# Minibinder against a periplasmic or secreted protein

The target is a periplasmic or secreted protein, and the sequence shown may be only one of its domains. The binder is a minibinder of 80 residues. No laboratory measurement stands behind this page: the structures are computed, and so is every effect on binding.

Target sequence: MKMMKTLLILAITTSTMMAQSTLPPPTIDVTGEGIVNVIPDEVTINIRVENTGENTKTLKQQNDATVNEVLKFLKKTGIDDKDVRTEYMNLSKNYDYNSKTYTFAANQSLSVKLRDMNKYEPVMKGLLDTGINRIDGVTFSSSNIEALESQARKKAVENAKMKAEEYASVLNQTVGKAVLISEFRNNSGPQPMMYKSAMMADSSSGGEQTISPGEMEIKTTVNVSFLLN

Starting binder sequence: EDIRINFNKGDRAAFEAAIRALVEAYLLGFMSLKSIFEMLKKIAERSGESEEYIFDIFQKFMRADGFDDDFDIPLKFRIN

The site on the target combines a helix (Met117 to Asp129), neighbouring strands (Asn133 to Val138, and Phe140) and loops around Pro40, Pro192 and Gly214. Much of it is greasy, but Glu121, Lys125, Asp129 and Arg134 add charge. The binder meets it mainly with an N-terminal loop, two helices and the loop joining them. Each design below is made from the baseline, meaning the best design so far, and is compared with it.

## The Phe30 loop and the second helix

The first design puts tyrosine in place of Phe30, in the loop between the binder's first two helices. Phe30 packs against the target's Pro40, Met117 and Phe140. In the event of this mutation, affinity for the target will probably decrease, so the baseline keeps Phe30. Tyr30 hydrogen-bonds to the backbone of Pro40 and still packs on Met117 and Phe140, but loses its packing on Pro40. The likely reason is that a polar hydroxyl suits this greasy patch poorly.

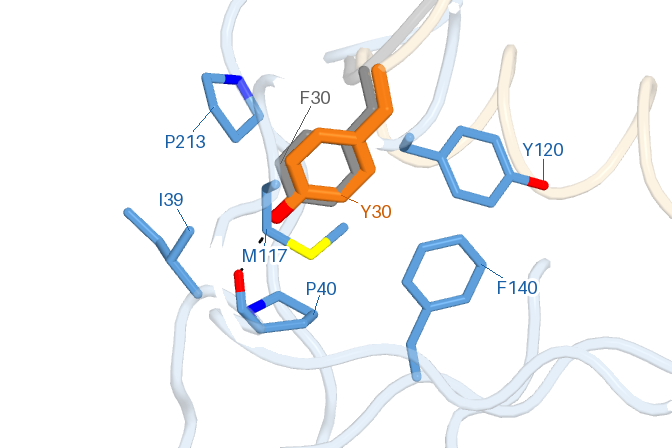
Tyrosine in place of Phe30, with the old side chain in gray, the new one in orange and target residues including Pro40, Met117 and Phe140 in blue. The close-ups each come from a single predicted structure, whose polar contacts are dashed; the text goes by what most predictions agree on, which may be fewer bonds.

The next design has glutamine in place of Arg46, on the second helix. The arginine side chain hydrogen-bonds to the target's backbone at Leu128 and Thr130. The predicted interaction between the target and the Gln46 variant suffers, and Arg46 stays. Gln46 only grazes Leu128, and some packing by the binder's Phe7, Leu28 and Lys42 goes too. Glutamine is shorter, and probably cannot replace arginine's reach.

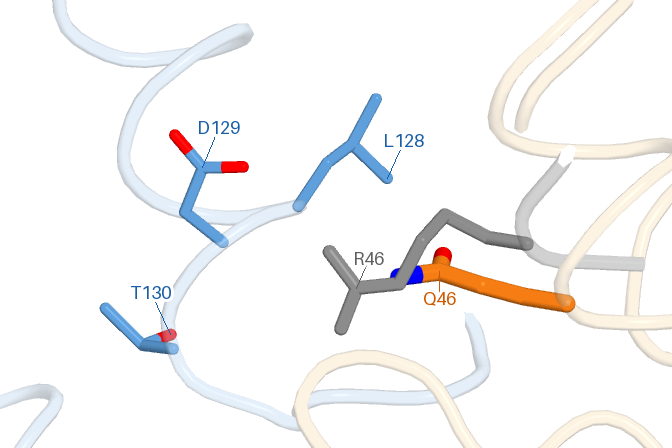
Glutamine in place of Arg46, near the target's Leu128, Asp129 and Thr130.

Another design places asparagine at Lys42, also on the second helix. Lys42 packs on the target's Leu128 and forms a salt bridge with Asp129. The Asn42 variant should bind the target less tightly than the baseline, so it is set aside. Asn42 makes only slight contact with either residue. A short, neutral side chain cannot pair with the charge of Asp129, which probably explains the loss.

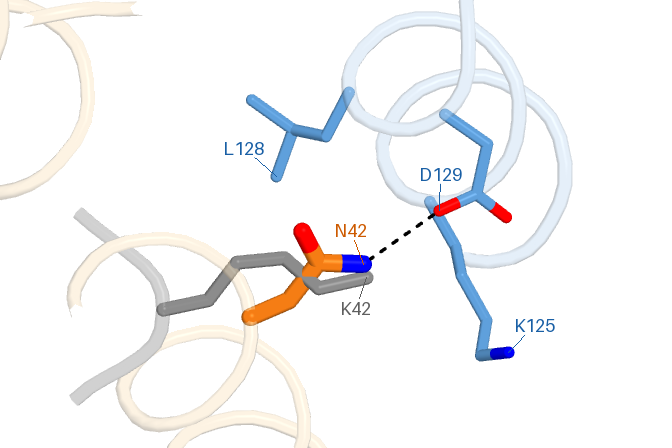
Asparagine in place of Lys42, near the target's Lys125, Leu128 and Asp129.

The following design returns to the loop, with histidine in place of Phe30 and its packing on Pro40, Met117 and Phe140. In the His30 variant, the modelled interaction with the target is weakened, and Phe30 is retained. The model does not place His30 reliably enough to read its contacts. A more polar ring may simply be less at home among greasy neighbours.

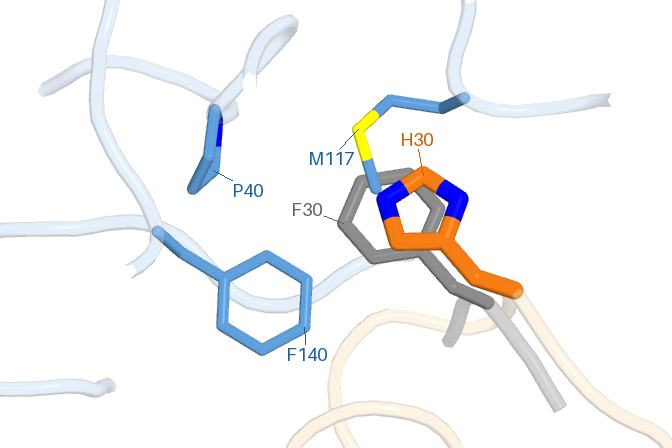
Histidine in place of Phe30, near the target's Pro40, Met117 and Phe140.

## The Phe67 loop and the first helix

Here tryptophan takes the place of Phe67, in a loop late in the binder chain. Phe67 lies at the edge of the interface, just touching the target's Lys196 and Met200. The Trp67 variant, set against the baseline, is predicted to be an equivalent binder of the target; it is not carried forward. Trp67 packs on Met194, while the binder's Leu28 gives up its own contact there. One contact probably offsets the other.

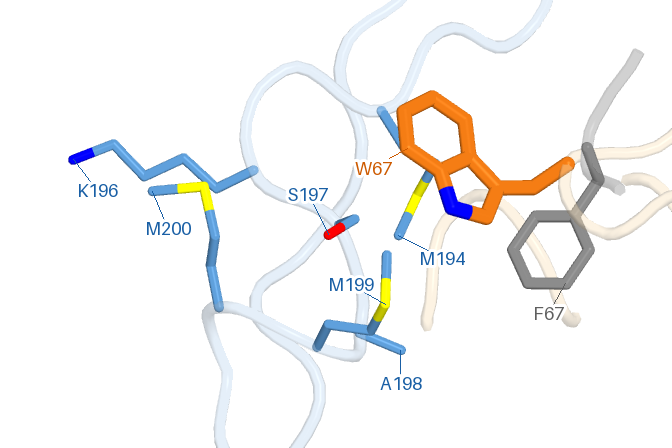
Tryptophan in place of Phe67, near target residues including Met194, Lys196 and Met200.

Two mutations on the first helix come together next: arginine in place of Ala18 and alanine in place of Leu22. Ala18 packs on the target's Ile135, while Leu22 has no steady contact with the target. In the event of both mutations, affinity for the target will probably decrease by a wide margin, and neither is kept. Neither new side chain is placed with confidence. Arginine's bulk and charge may clash with the greasy surroundings of Ile135, but the pair cannot be separated here.

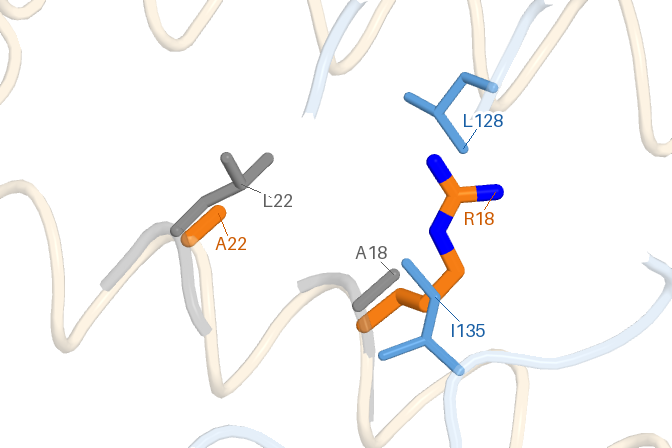
Arginine in place of Ala18 and alanine in place of Leu22, laid onto the earlier design's pose, near the target's Leu128 and Ile135.

The next design has tyrosine in place of Leu28, near the end of the first helix. Leu28 packs on the target's Pro40, Phe140, Met194, Gly214 and Glu215, and its backbone hydrogen-bonds with that of Gly214. The predicted interaction between the target and the Tyr28 variant benefits, and Tyr28 joins the baseline. Tyr28 gives up Met194 but adds Pro192 and Met216, while the backbone bond to Gly214 passes to the binder's Leu27. The larger aromatic ring probably covers more of this mixed surface.

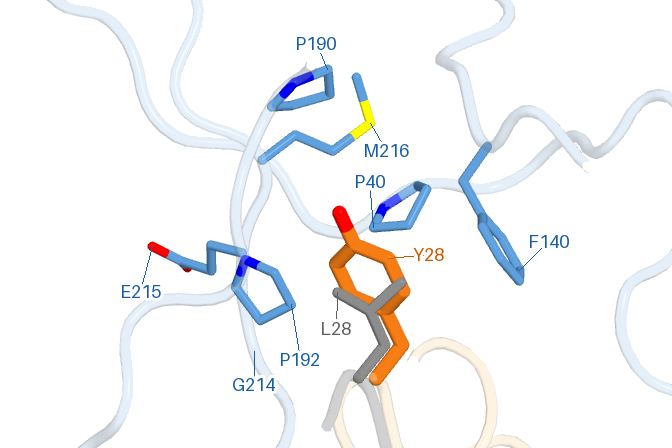
Tyrosine in place of Leu28, near target residues including Pro40, Phe140, Pro192 and Met216.

With Tyr28 in place, histidine is tried again at Phe30, which still packs on Pro40, Met117 and Phe140. This His30 variant should bind the target far less tightly than the baseline, so Phe30 remains. His30 now packs on Met117, Tyr120 and Phe140, but not on Pro40, and the binder's Phe67 loses Pro192. As before, histidine's polarity is a plausible cause.

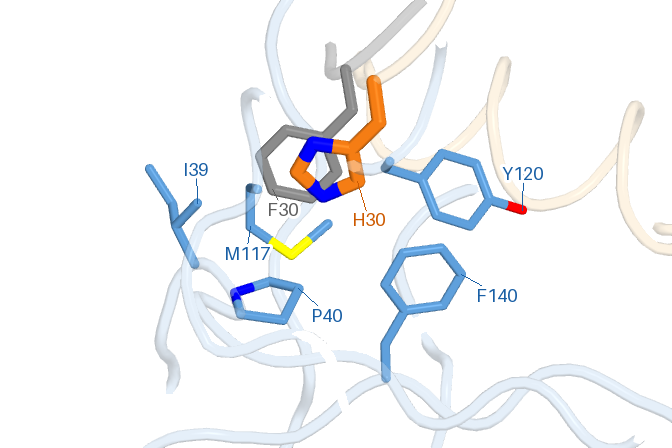
Histidine in place of Phe30 in the design carrying Tyr28, near target residues including Pro40, Met117, Tyr120 and Phe140.

Valine then replaces Ala18, the residue on the first helix that packs on the target's Ile135. In the Val18 variant, the predicted interaction with the target is strengthened, and Val18 joins the baseline. Val18 still packs on Ile135. The pose shifts, so that Phe7 also reaches Ile135 and the backbone of Asn8 bonds with that of Asn133, although Ala21 loses a backbone hydrogen bond to Tyr120 and Phe67 loses Pro192. A slightly larger greasy side chain probably suits Ile135 better.

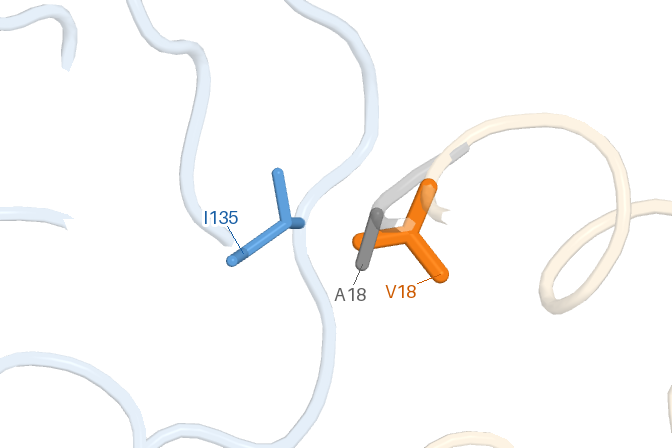
Valine in place of Ala18, near the target's Ile135.

## The N-terminal loop and the chain's far end

This design puts threonine in place of Asp11, in the loop before the first helix. Asp11 forms a salt bridge with the target's Arg134. The Thr11 variant, set against the baseline, is predicted to be a weaker binder of the target, and Asp11 stays. Thr11 has no steady contact, and in the shifted pose Phe7 loses its packing on Leu128, Arg134 and Ile135. Threonine has no charge to pair with Arg134, which is the likely root of the loss.

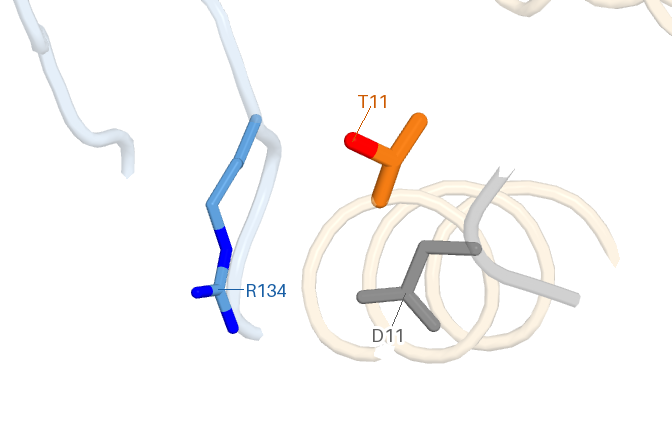
Threonine in place of Asp11, near the target's Arg134.

Leucine in place of Phe71 comes next, in a loop towards the C-terminus. Phe71 makes no steady contact with the target. In the event of this mutation, affinity for the target will probably stay put, and the baseline is unchanged. Leu71 makes no steady contact either, which fits the result, though Phe7 and Leu27 each gain a little packing elsewhere.

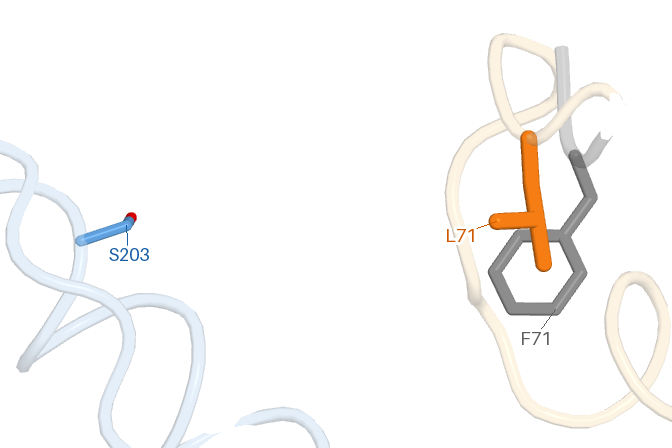
Leucine in place of Phe71, near the target's Ser203.

## The second helix and its neighbours

Two mutations are combined here: glycine in place of Ser35, on the second helix, and leucine in place of Asp65, on the third. Ser35 hydrogen-bonds to the target's Glu121 and Lys125, while Asp65 only brushes Met193, Met194 and Ser197. The predicted interaction between the target and this double variant is unaffected, and neither mutation is carried forward. Gly35 keeps only faint contact, whereas Leu65 packs on Met194 and Ser197. Other contacts come and go around the N-terminal loop, so gains and losses may cancel.

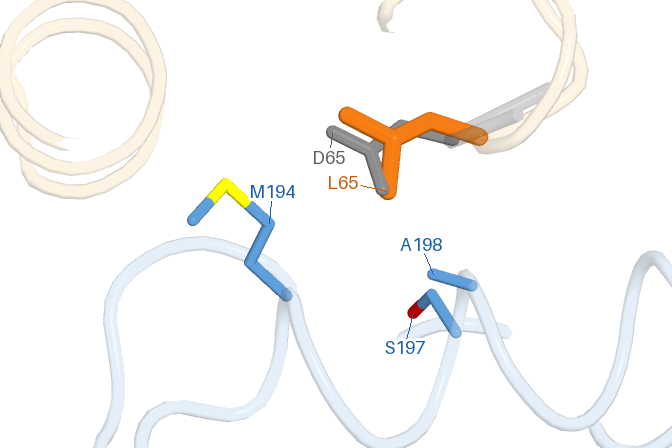
Leucine in place of Asp65, with the old binder laid onto the new pose, near the target's Met194, Ser197 and Ala198.

Next, isoleucine replaces Lys42, which packs on Leu128 and pairs with Asp129. The Ile42 variant should bind the target far less tightly than the baseline, so Lys42 stays. Ile42 barely meets Leu128, the pose shifts, and Phe7 loses much of its packing. Like asparagine, isoleucine lacks the positive charge to answer Asp129, a probable cause.

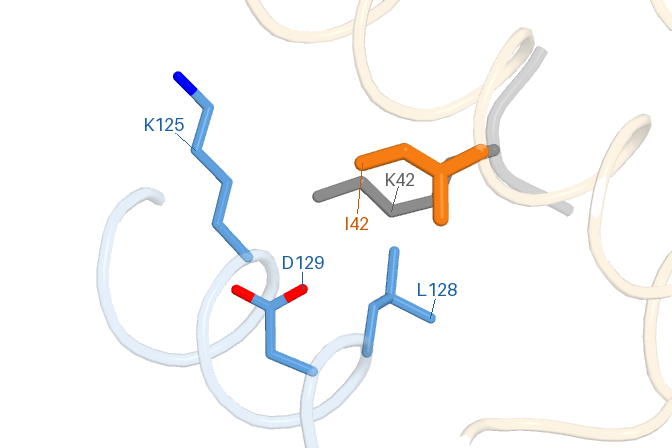
Isoleucine in place of Lys42, near the target's Lys125, Leu128 and Asp129.

A further double variant has glutamic acid in place of Lys34 and glutamine in place of Ser35. Lys34 has no steady target contact; Ser35 hydrogen-bonds to Glu121 and Lys125. In this variant, the modelled interaction with the target is weakened, and both original residues stay. Glu34 remains without steady contact, and Gln35 packs on Glu121 without the hydrogen bonds. The pose also shifts, costing Asp11 its salt bridge with Arg134. The contacts do not show which mutation matters more.

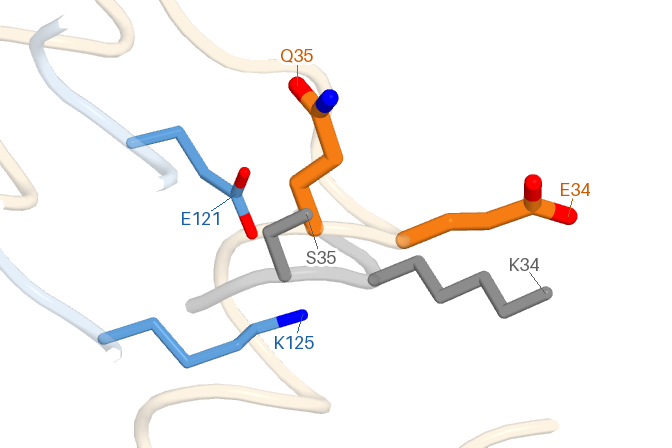
Glutamic acid in place of Lys34 and glutamine in place of Ser35, near the target's Glu121 and Lys125.

## The first helix and the N-terminal loop

Glycine now takes the place of both Ala21 and Ala25 on the first helix. Ala21 packs on the target's Val138, and Ala25 on Tyr120. The double glycine variant, set against the baseline, is predicted to be a stronger binder of the target, and both glycines join the baseline. The backbone of Gly21 hydrogen-bonds to Tyr120, while Gly25 only skims Tyr120 and Phe140. In the shifted pose, Phe7 adds Ile132, and the Asn8 side chain hydrogen-bonds to the backbone of Ile135. Smaller side chains may let the helix settle better, though the two glycines are not tested apart.

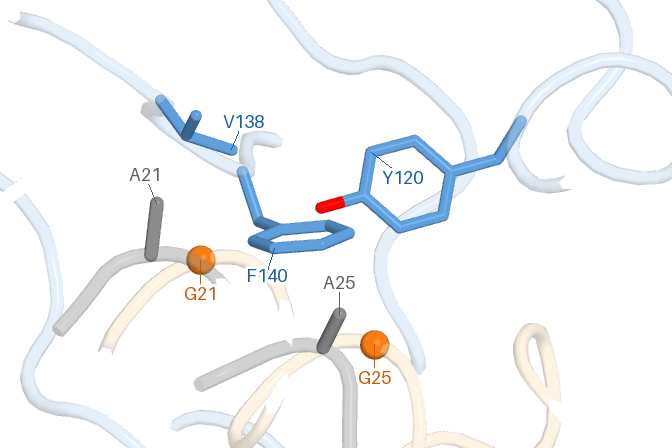
Glycine in place of Ala21 and Ala25, near the target's Tyr120, Val138 and Phe140.

The next design pairs tyrosine in place of Phe7, in the N-terminal loop, with glutamic acid in place of Gly25. Phe7 packs on the target's Leu128, Ile132, Asn133, Arg134 and Ile135; Gly25 makes only light contact. In the event of both mutations, affinity for the target will probably decrease sharply, and neither is kept. Tyr7 merely touches Glu50, while Glu25 packs on Tyr120 and Phe140. Asn8 also loses its hydrogen bonds. The loss of Phe7's greasy packing is a likely contributor, but Glu25 may share the blame.

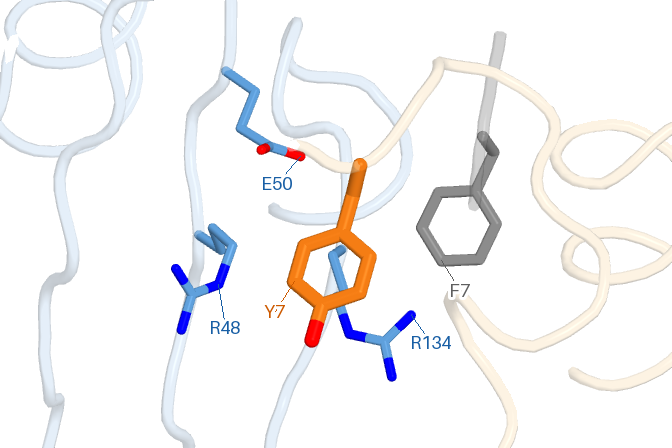
Tyrosine in place of Phe7, with the old binder laid onto the new pose, near the target's Arg48, Glu50 and Arg134.

## The best design

The best design overall is the one with Val18, Gly21, Gly25 and Tyr28. It is predicted to bind far better than the starting design, and its modelled interface is confident.

Final binder sequence: EDIRINFNKGDRAAFEAVIRGLVEGYLYGFMSLKSIFEMLKKIAERSGESEEYIFDIFQKFMRADGFDDDFDIPLKFRIN

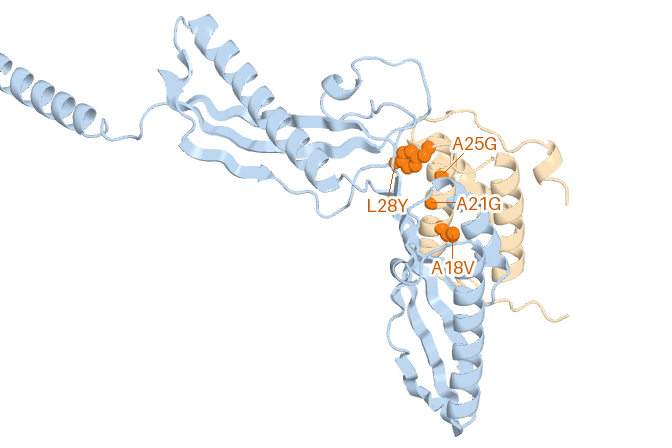
The whole final complex, with the target in pale blue, the binder in pale orange and the side chains that differ from the start as orange spheres.

## What this target wants from a binder

The predictions favor greasy side chains where the target is greasy. Phe30 should stay phenylalanine, since tyrosine and histidine both fare worse beside Pro40, Met117 and Phe140. Phe7 covers the strand around Ile135 and looks worth keeping, although its replacement is tested only alongside Glu25. Position 18 suits a small greasy residue, with valine favored over alanine; arginine there fails in company with another mutation. Position 28 favors a broad aromatic such as tyrosine.

Charge should be matched. Asp11 answers Arg134 and Lys42 answers Asp129, and the neutral replacements tried at both positions are predicted to weaken binding. Arg46 is best kept for its reach to the target's backbone.

Positions 21 and 25 favor glycine as a pair. Ser35 is less clear, because both of its replacements come with a second mutation. Phe67 and Phe71 tolerate the single changes tried, so they offer room for variation more than a route to tighter predicted binding.